A tyrosine projects from a helix of the target, a DUF695 domain-containing protein from Actinomycetes, with two more aromatic rings nearby and charged side chains around them. The binder facing this patch is a helical minibinder of 63 residues. Every structure and effect described here comes from prediction, and no binding has been measured.

Target sequence: MGYDIHIQTHDGKPADGDENYFRFARTAMPRTLDAMNNFGMLVELPVPSYPELSAYGLTRQDFQPGTQPDQATATRIAEYRAAYLAVKDASETEPKGIPAYKLRYNDGFLVTVAEITAALTTYEAHPHVDIAEMPIGDPTWRHWITFLRRAKEHGGLRTY

Starting binder: MENMNKEEKKALKIFLKALKEAVKAGYSVKTVGFLSDMYSIIYLIPVVKKQLHKELVKALNKR

Backbone model:
Amino acid sequence: MGYDIHIQTHDGKPADGDENYFRFARTAMPRTLDAMNNFGMLVELPVPSYPELSAYGLTRQDFQPGTQPDQATATRIAEYRAAYLAVKDASETEPKGIPAYKLRYNDGFLVTVAEITAALTTYEAHPHVDIAEMPIGDPTWRHWITFLRRAKEHGGLRTY
Amino acid sequence: MENMNKEEKKALKIFLKALKEAVKAGYSVKTVGFLSDMYSIIYLIPVVKKQLHKELVKALNKR
Repeated sequence: MGYDIHIQTHDGKPADGDENYFRFARTAMPRTLDAMNNFGMLVELPVPSYPELSAYGLTRQDFQPGTQPDQATATRIAEYRAAYLAVKDASETEPKGIPAYKLRYNDGFLVTVAEITAALTTYEAHPHVDIAEMPIGDPTWRHWITFLRRAKEHGGLRTY
Repeated sequence: MENMNKEEKKALKIFLKALKEAVKAGYSVKTVGFLSDMYSIIYLIPVVKKQLHKELVKALNKR
């Protein structure tokens, strides 16, 4: 299992075309994160917690396919879904880079334009760092940076 | 890997069908991902989670 990375449009839909898709093999992501960290592109933040079902009066069984919730339960499901997805979309107000957890875990977290912009600004301030001194293959790193620049011009990216 | 008992195999079949129907109905990627995550927690079985994830990735790659 690897990492499937998709650029999204400004309105949050997956962007069309092969150029808006990038894949890391499982073993490539840790090396890529190490290189990003060496360039100061990452921020280490705690992995966010998802909302508890019990806080919404819900159980696992409320999500069994074929379940027909009454109106009150359907409302609580909608509230839970909104809170759950807000975790996926979370961002700092003034990002200093890309939170590492958003790439490390293939859980569909949104890497925002602002996070990518901060990461690339820091990267570009180090124009003389020799990629050959790092364990990353040069063509893959160049493709990744190009992909980040593209995501910056769209609506960011998600890793699955 | 991943011996599933008869009830688990039946549940996986139901979850995959429900997820595929949501994709065919044009639900957003966010909603399909949410459903995939919710179905995965019902049994907390790695094989079920892995199979639902594969279906989500297929949906993303096809639009």

That tyrosine is the target's Tyr84, and the neighboring rings are Phe63 and Tyr80. The binder's second helix lies across them, its first helix meets the target's Pro65, and its third reaches strands carrying His6 and Tyr160. Each step alters the reference, the best design so far. Substituted residues always belong to the binder, and the partners they touch belong to the target.

## Step 1: Positions 34, 56, 60 and 61

F34M replaces a ring lying against Phe63, Tyr80, Arg81 and Tyr84. With it come L56Y, L60Q and N61S, where both leucines touch Tyr160, Leu60 also meets His6, and Asn61 hydrogen-bonds to His6.

The variant scores far below the reference and has no reliable pose. Flexible methionine may substitute poorly for a flat ring, but the three other changes could also be responsible.

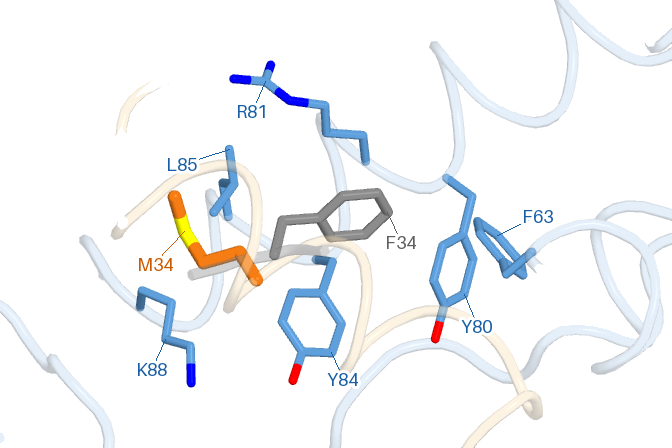
F34M overlaid on the earlier pose near target Phe63, Tyr80 and Tyr84, with the old side chain gray, the new one orange and target residues blue. Each close-up shows one of several predicted models, with close polar atoms joined by dashes; the text follows the consensus of the predictions, so the two can differ.

## Step 2: Position 59

A59L enlarges a third-helix residue that has no lasting contact with the target.

The calculation favors it, and it becomes the reference. Leu59 makes no steady contact either, although binder Ile42 now touches Phe63. The effect is probably indirect, perhaps through better packing among the binder's helices.

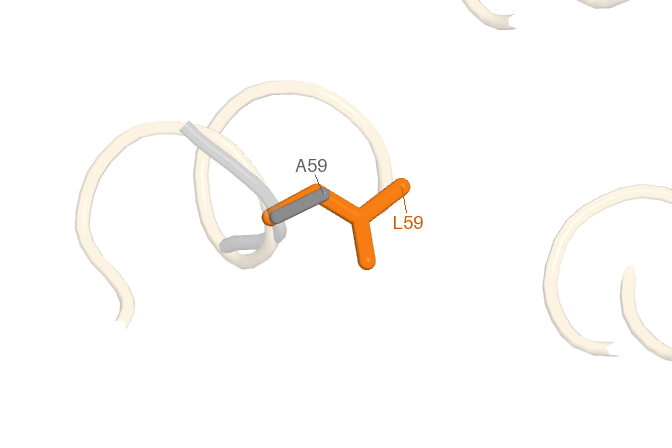
A59L, with no target residue close enough to draw.

## Step 3: Positions 18, 29 and 34

A18D, V29I and F34W alter residues resting on Pro65, Pro14 and the aromatic patch, respectively.

The set is predicted to be severely damaging, and the binder finds no dependable placement. Tryptophan may be too bulky for the patch, or aspartate may resist burial against a proline.

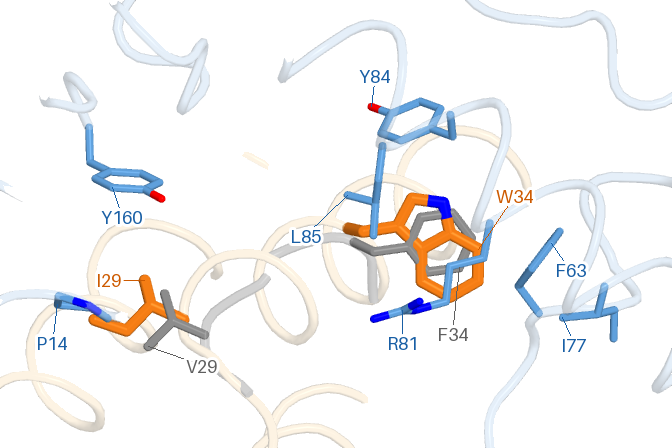
F34W and V29I overlaid on the earlier pose, with target Pro14, Phe63, Arg81 and Tyr84.

## Step 4: Positions 8, 15, 36 and 43

This step combines E8D, F15H, S36F and Y43F. Phe15 lies against Pro65, Tyr43 grazes Gln64, and Glu8 and Ser36 have no regular partner.

The result scores far below the reference. His15 keeps Pro65 and adds a hydrogen bond to Gln64, while the other three make no steady contact. These contacts do not explain the drop.

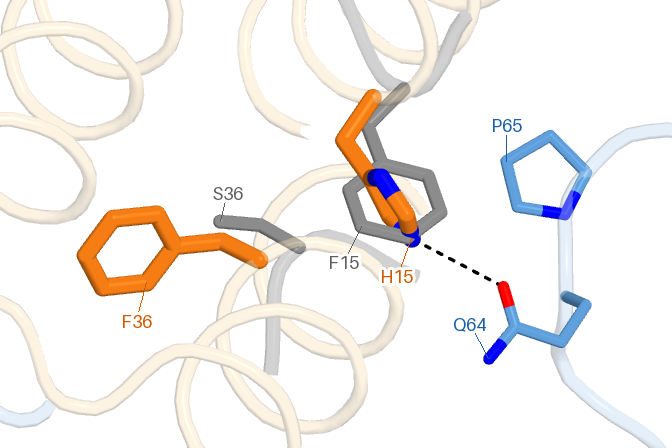
F15H and S36F, with target Gln64 and Pro65.

## Step 5: Positions 37, 39, 60 and 61

D37I replaces an aspartate that hydrogen-bonds to Tyr84 and forms a salt bridge with Lys88. Y39M changes a residue on Pro65, while L60Y and N61I change the pair beside His6.

The calculation strongly disfavors the combination and settles on no clear pose. Isoleucine cannot make either polar interaction of Asp37, one plausible cause among several.

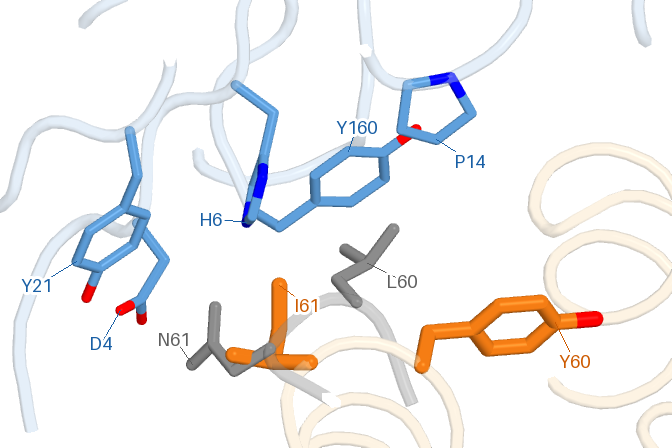
N61I and L60Y overlaid on the earlier pose, with target His6, Pro14 and Tyr160.

## Step 6: Positions 14, 43 and 44

I14V shortens a side chain on Pro65. Y43F and L44R replace residues that only brush Gln64 and Arg60, respectively.

Together they are predicted to be deleterious. Val14 still reaches Pro65, Phe43 has no steady partner, and Arg44 sits near the target's Arg60. Repulsion between the two positive charges is a likely contributor.

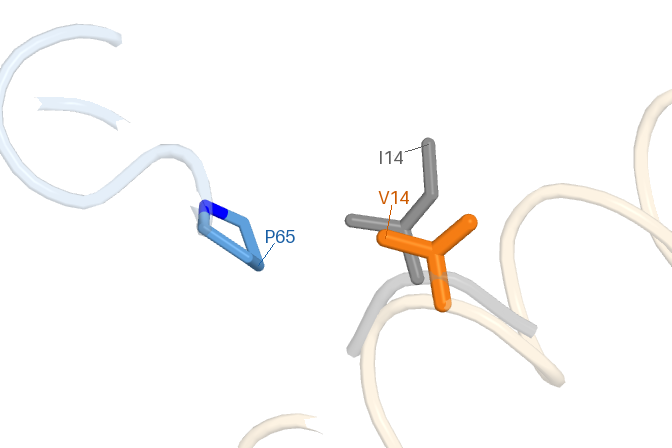
I14V beside target Pro65.

## Step 7: Positions 14, 29, 34 and 41

I14L, V29I and I41L reshape aliphatic residues touching Pro65, Pro14 and Arg60, respectively. F34N puts a small amide in place of the ring on the aromatic patch.

These changes are predicted to destabilize the complex greatly, leaving its arrangement uncertain. Asparagine would cover little of the nonpolar patch. All three variants lacking Phe34 have lost their pose, although none changes it alone.

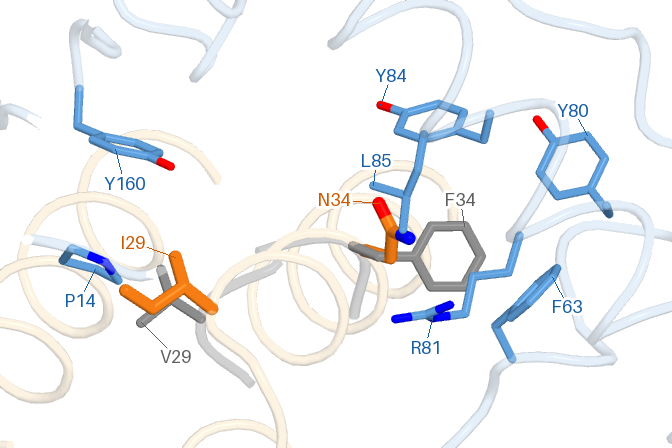
F34N and V29I overlaid on the earlier pose, with target Pro14, Phe63, Tyr80 and Tyr84.

## Step 8: Positions 38, 39 and 61

M38Q replaces a methionine nestled against Phe63, Tyr80 and Tyr84. Y39K and N61K put lysines where the binder meets Pro65 and His6.

This design scores far below the reference, with no trustworthy binding mode. Glutamine approaches methionine in length, but burying its amide among aromatic rings probably costs hydrogen bonds to water. The added charges may also contribute.

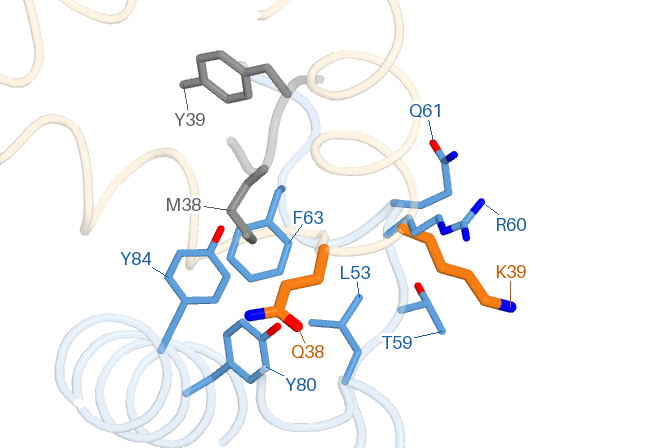
M38Q and Y39K overlaid on the earlier pose, with target Arg60, Phe63, Tyr80 and Tyr84.

## Step 9: Positions 14, 15, 29 and 38

I14Y and F15L alter two residues on Pro65, V29F enlarges one on Pro14, and M38I replaces the methionine touching all three rings.

The prediction is strongly deleterious. Tyr14 and Phe29 keep their partners, but Leu15 hardly reaches Pro65, Ile38 misses Tyr84, and binder Ile41 loses Arg60. Thinner packing at several places may explain the decline.

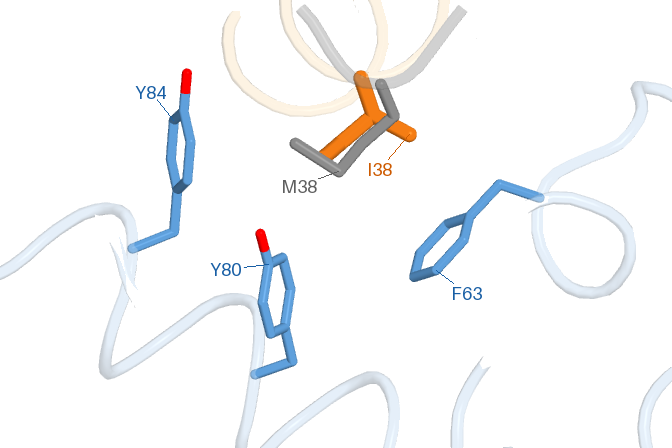
M38I with target Phe63, Tyr80 and Tyr84.

## Step 10: Position 41

I41K puts a positive charge on a residue that rests against Arg60.

This alone is predicted to be highly damaging, and no convincing pose remains. An arginine's hydrocarbon stem can pack with isoleucine, whereas its charged tip would repel lysine. Both lost packing and repulsion may be at work.

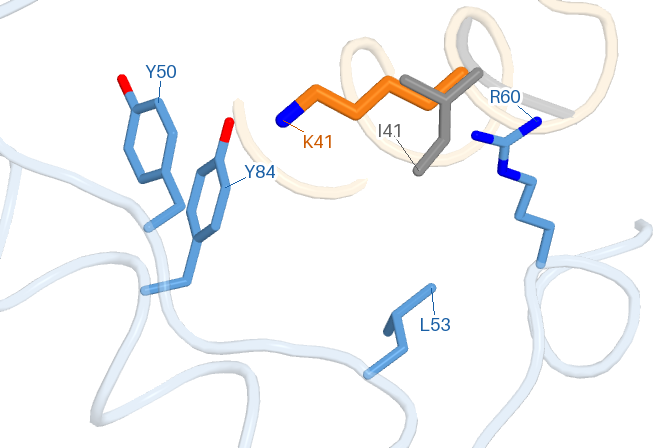
I41K overlaid on the earlier pose, with target Leu53, Arg60 and Tyr84.

## Step 11: Positions 38, 44 and 53

M38L introduces a branched side chain at the aromatic patch. L44N changes a marginal contact with Arg60, and H53M removes a ring lying on Tyr160.

The trio is heavily disfavored by the calculation, which cannot place the binder reliably. Methionine's long, unbranched chain may fit the patch better than any replacement tried, though each came with other substitutions.

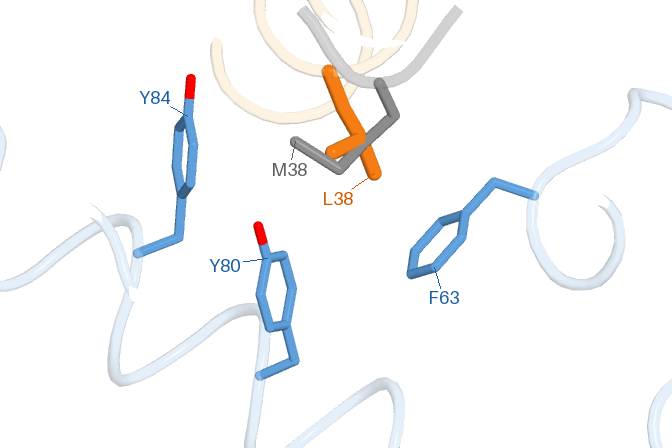
M38L with target Phe63, Tyr80 and Tyr84.

## Step 12: Position 61

N61Y exchanges the amide that hydrogen-bonds to His6 for a large ring.

It scores below the reference. Tyr61 touches His6, Pro14 and Tyr160, and binder Arg63 gains Tyr21, but the hydrogen bond disappears. The extra packing apparently fails to compensate, suggesting that this position suits a smaller polar group.

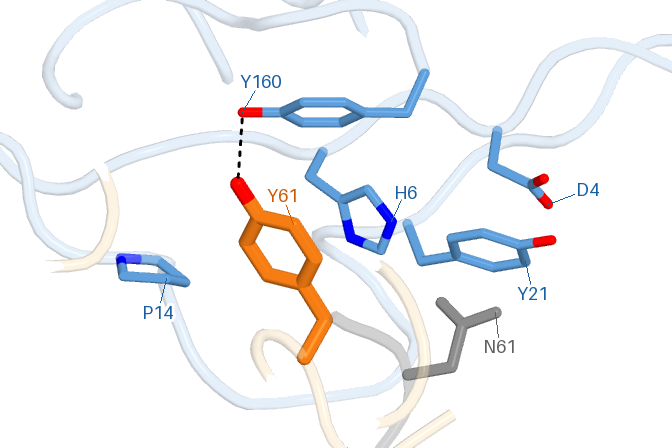
N61Y with target His6, Pro14, Tyr21 and Tyr160.

## Step 13: Positions 39, 42, 53 and 61

Y39F, I42L, H53Y and N61Q are made together. Tyr39 touches Pro65, Ile42 meets Phe63 and Gln64, His53 lies on Tyr160, and Asn61 bonds to His6.

The set is predicted to be beneficial and becomes the reference. Phe39 keeps Pro65, and Leu42 adds Arg60. Tyr53 retains Tyr160 and hydrogen-bonds to the backbone of Asp107. Gln61 touches Pro14 and bonds to the backbone of Ala15, while the backbone of binder Arg63 bonds to Lys13. These changes may extend the interface while largely preserving its chemistry, but none can be credited individually.

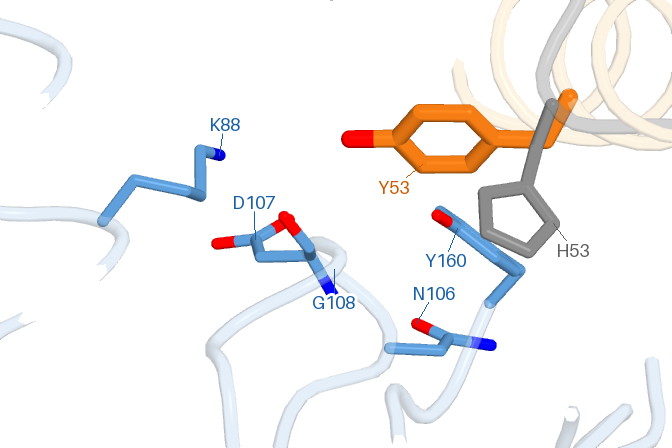
H53Y, with the old binder overlaid on the new pose, near target Asp107 and Tyr160.

## Step 14: Positions 15, 27 and 36

F15H changes a ring on Pro65, while Y27E and S36F replace residues without steady partners.

The calculation favors this design, and all three substitutions are carried forward. His15 stays on Pro65, Glu27 has no lasting contact, and Phe36 reaches Tyr160. Binder Leu42 gains Leu53, and both Leu42 and Tyr43 hydrogen-bond to Arg60, while binder Lys49 and Tyr53 lose Asp107.

F15H and S36F also appeared in step 4, where Phe36 found no partner. Their effect may depend on the surrounding sequence, or the accompanying substitutions may account for the difference.

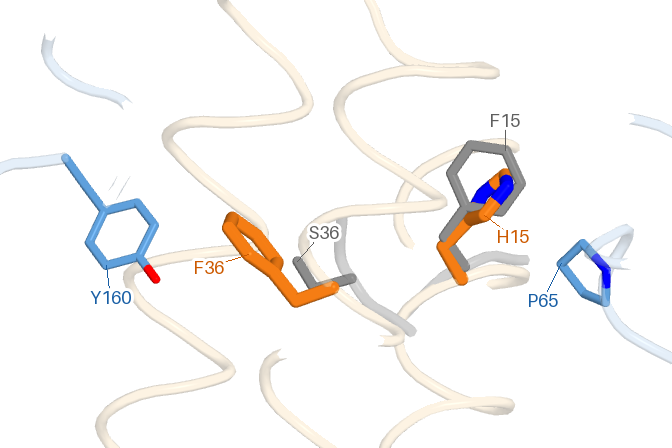
F15H and S36F, with target Pro65 and Tyr160.

## Step 15: Positions 43, 53 and 61

Y43F removes the hydroxyl from a residue that hydrogen-bonds to Arg60 and Gln64. Y53H and Q61N restore the starting residues at positions now touching Tyr160 and the Pro14 loop, respectively.

The combination is predicted to be neutral, so the reference stays. Phe43 loses the hydrogen bonds but still lies against Arg60, Phe63 and Gln64. His53 touches His6 and Tyr160, and Asn61 bonds to the backbone of Pro14. These positions seem to accept close relatives, although gains and losses could be cancelling.

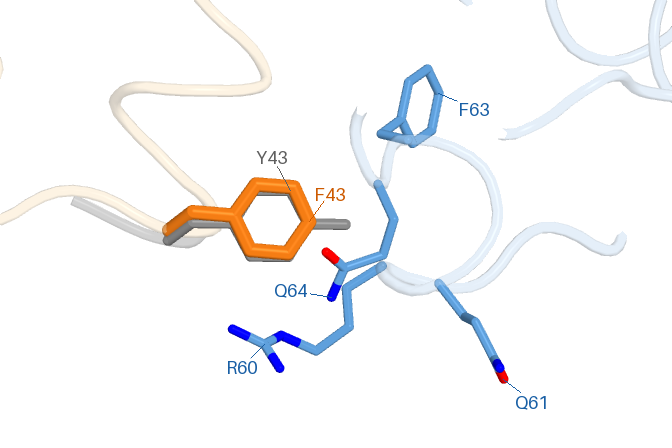
Y43F with target Arg60, Phe63 and Gln64.

## Step 16: Position 37

D37V replaces the aspartate that engages both Tyr84 and Lys88.

On its own, it is predicted to destabilize the complex greatly. Val37 still touches Tyr84, but the hydrogen bond and salt bridge vanish. Binder Leu42 also loses Leu53, while Tyr53 gains Asp4. Nonpolar packing apparently cannot replace the carboxylate, which also fits the isoleucine variant of step 5.

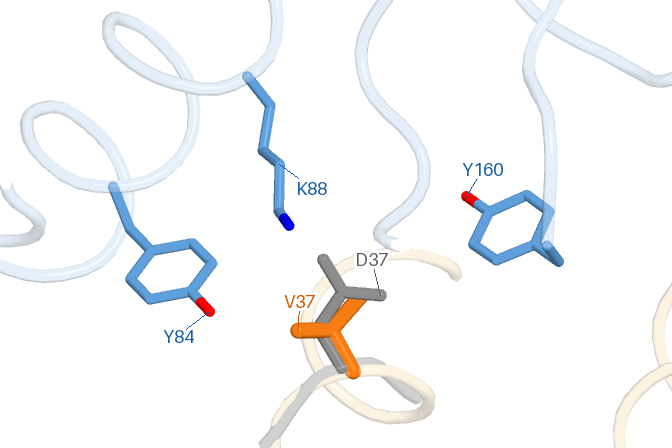
D37V with target Tyr84, Lys88 and Tyr160.

## What the target asks of a binder

The best design comes from step 14 and carries F15H, Y27E, S36F, Y39F, I42L, H53Y, A59L and N61Q. It scores far above the start, with a confidently predicted interface.

Final binder: MENMNKEEKKALKIHLKALKEAVKAGESVKTVGFLFDMFSILYLIPVVKKQLYKELVKLLQKR

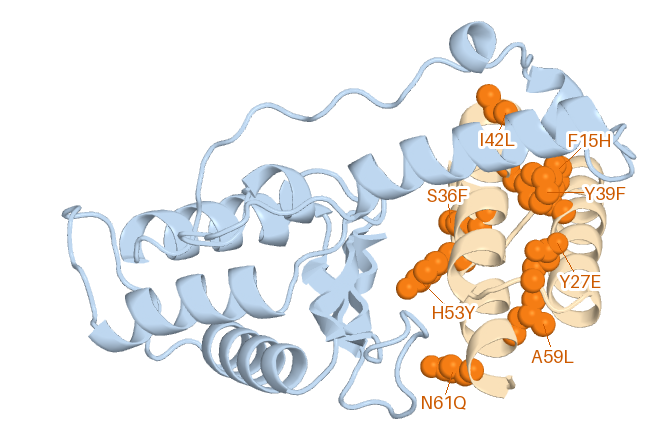
The final complex, with the target pale blue, the binder pale orange and side chains differing from the start as orange spheres.

The predictions favor a nonpolar center with matched charges at its rim. Binder Phe34 and Met38 cover the target's Phe63, Tyr80 and Tyr84, and every variant replacing either scores far lower, though always with other changes. Single substitutions give firmer support for a carboxylate at binder position 37, facing Tyr84 and Lys88, and a nonpolar side chain at 41.

Around this center, the favored design covers the target's Pro65 with binder positions 14, 15, 18 and 39, and Phe63 with Leu42 and a ring at 43. Rings at 36 and 53 meet Tyr160, an amide at 61 bonds to the Pro14 loop, and leucine at 59 seems to help indirectly. The calculations argue against positive charge near the target's Arg60, polar groups in the aromatic patch, a bulky ring at binder position 61, and trading Asp37 for a hydrophobic residue.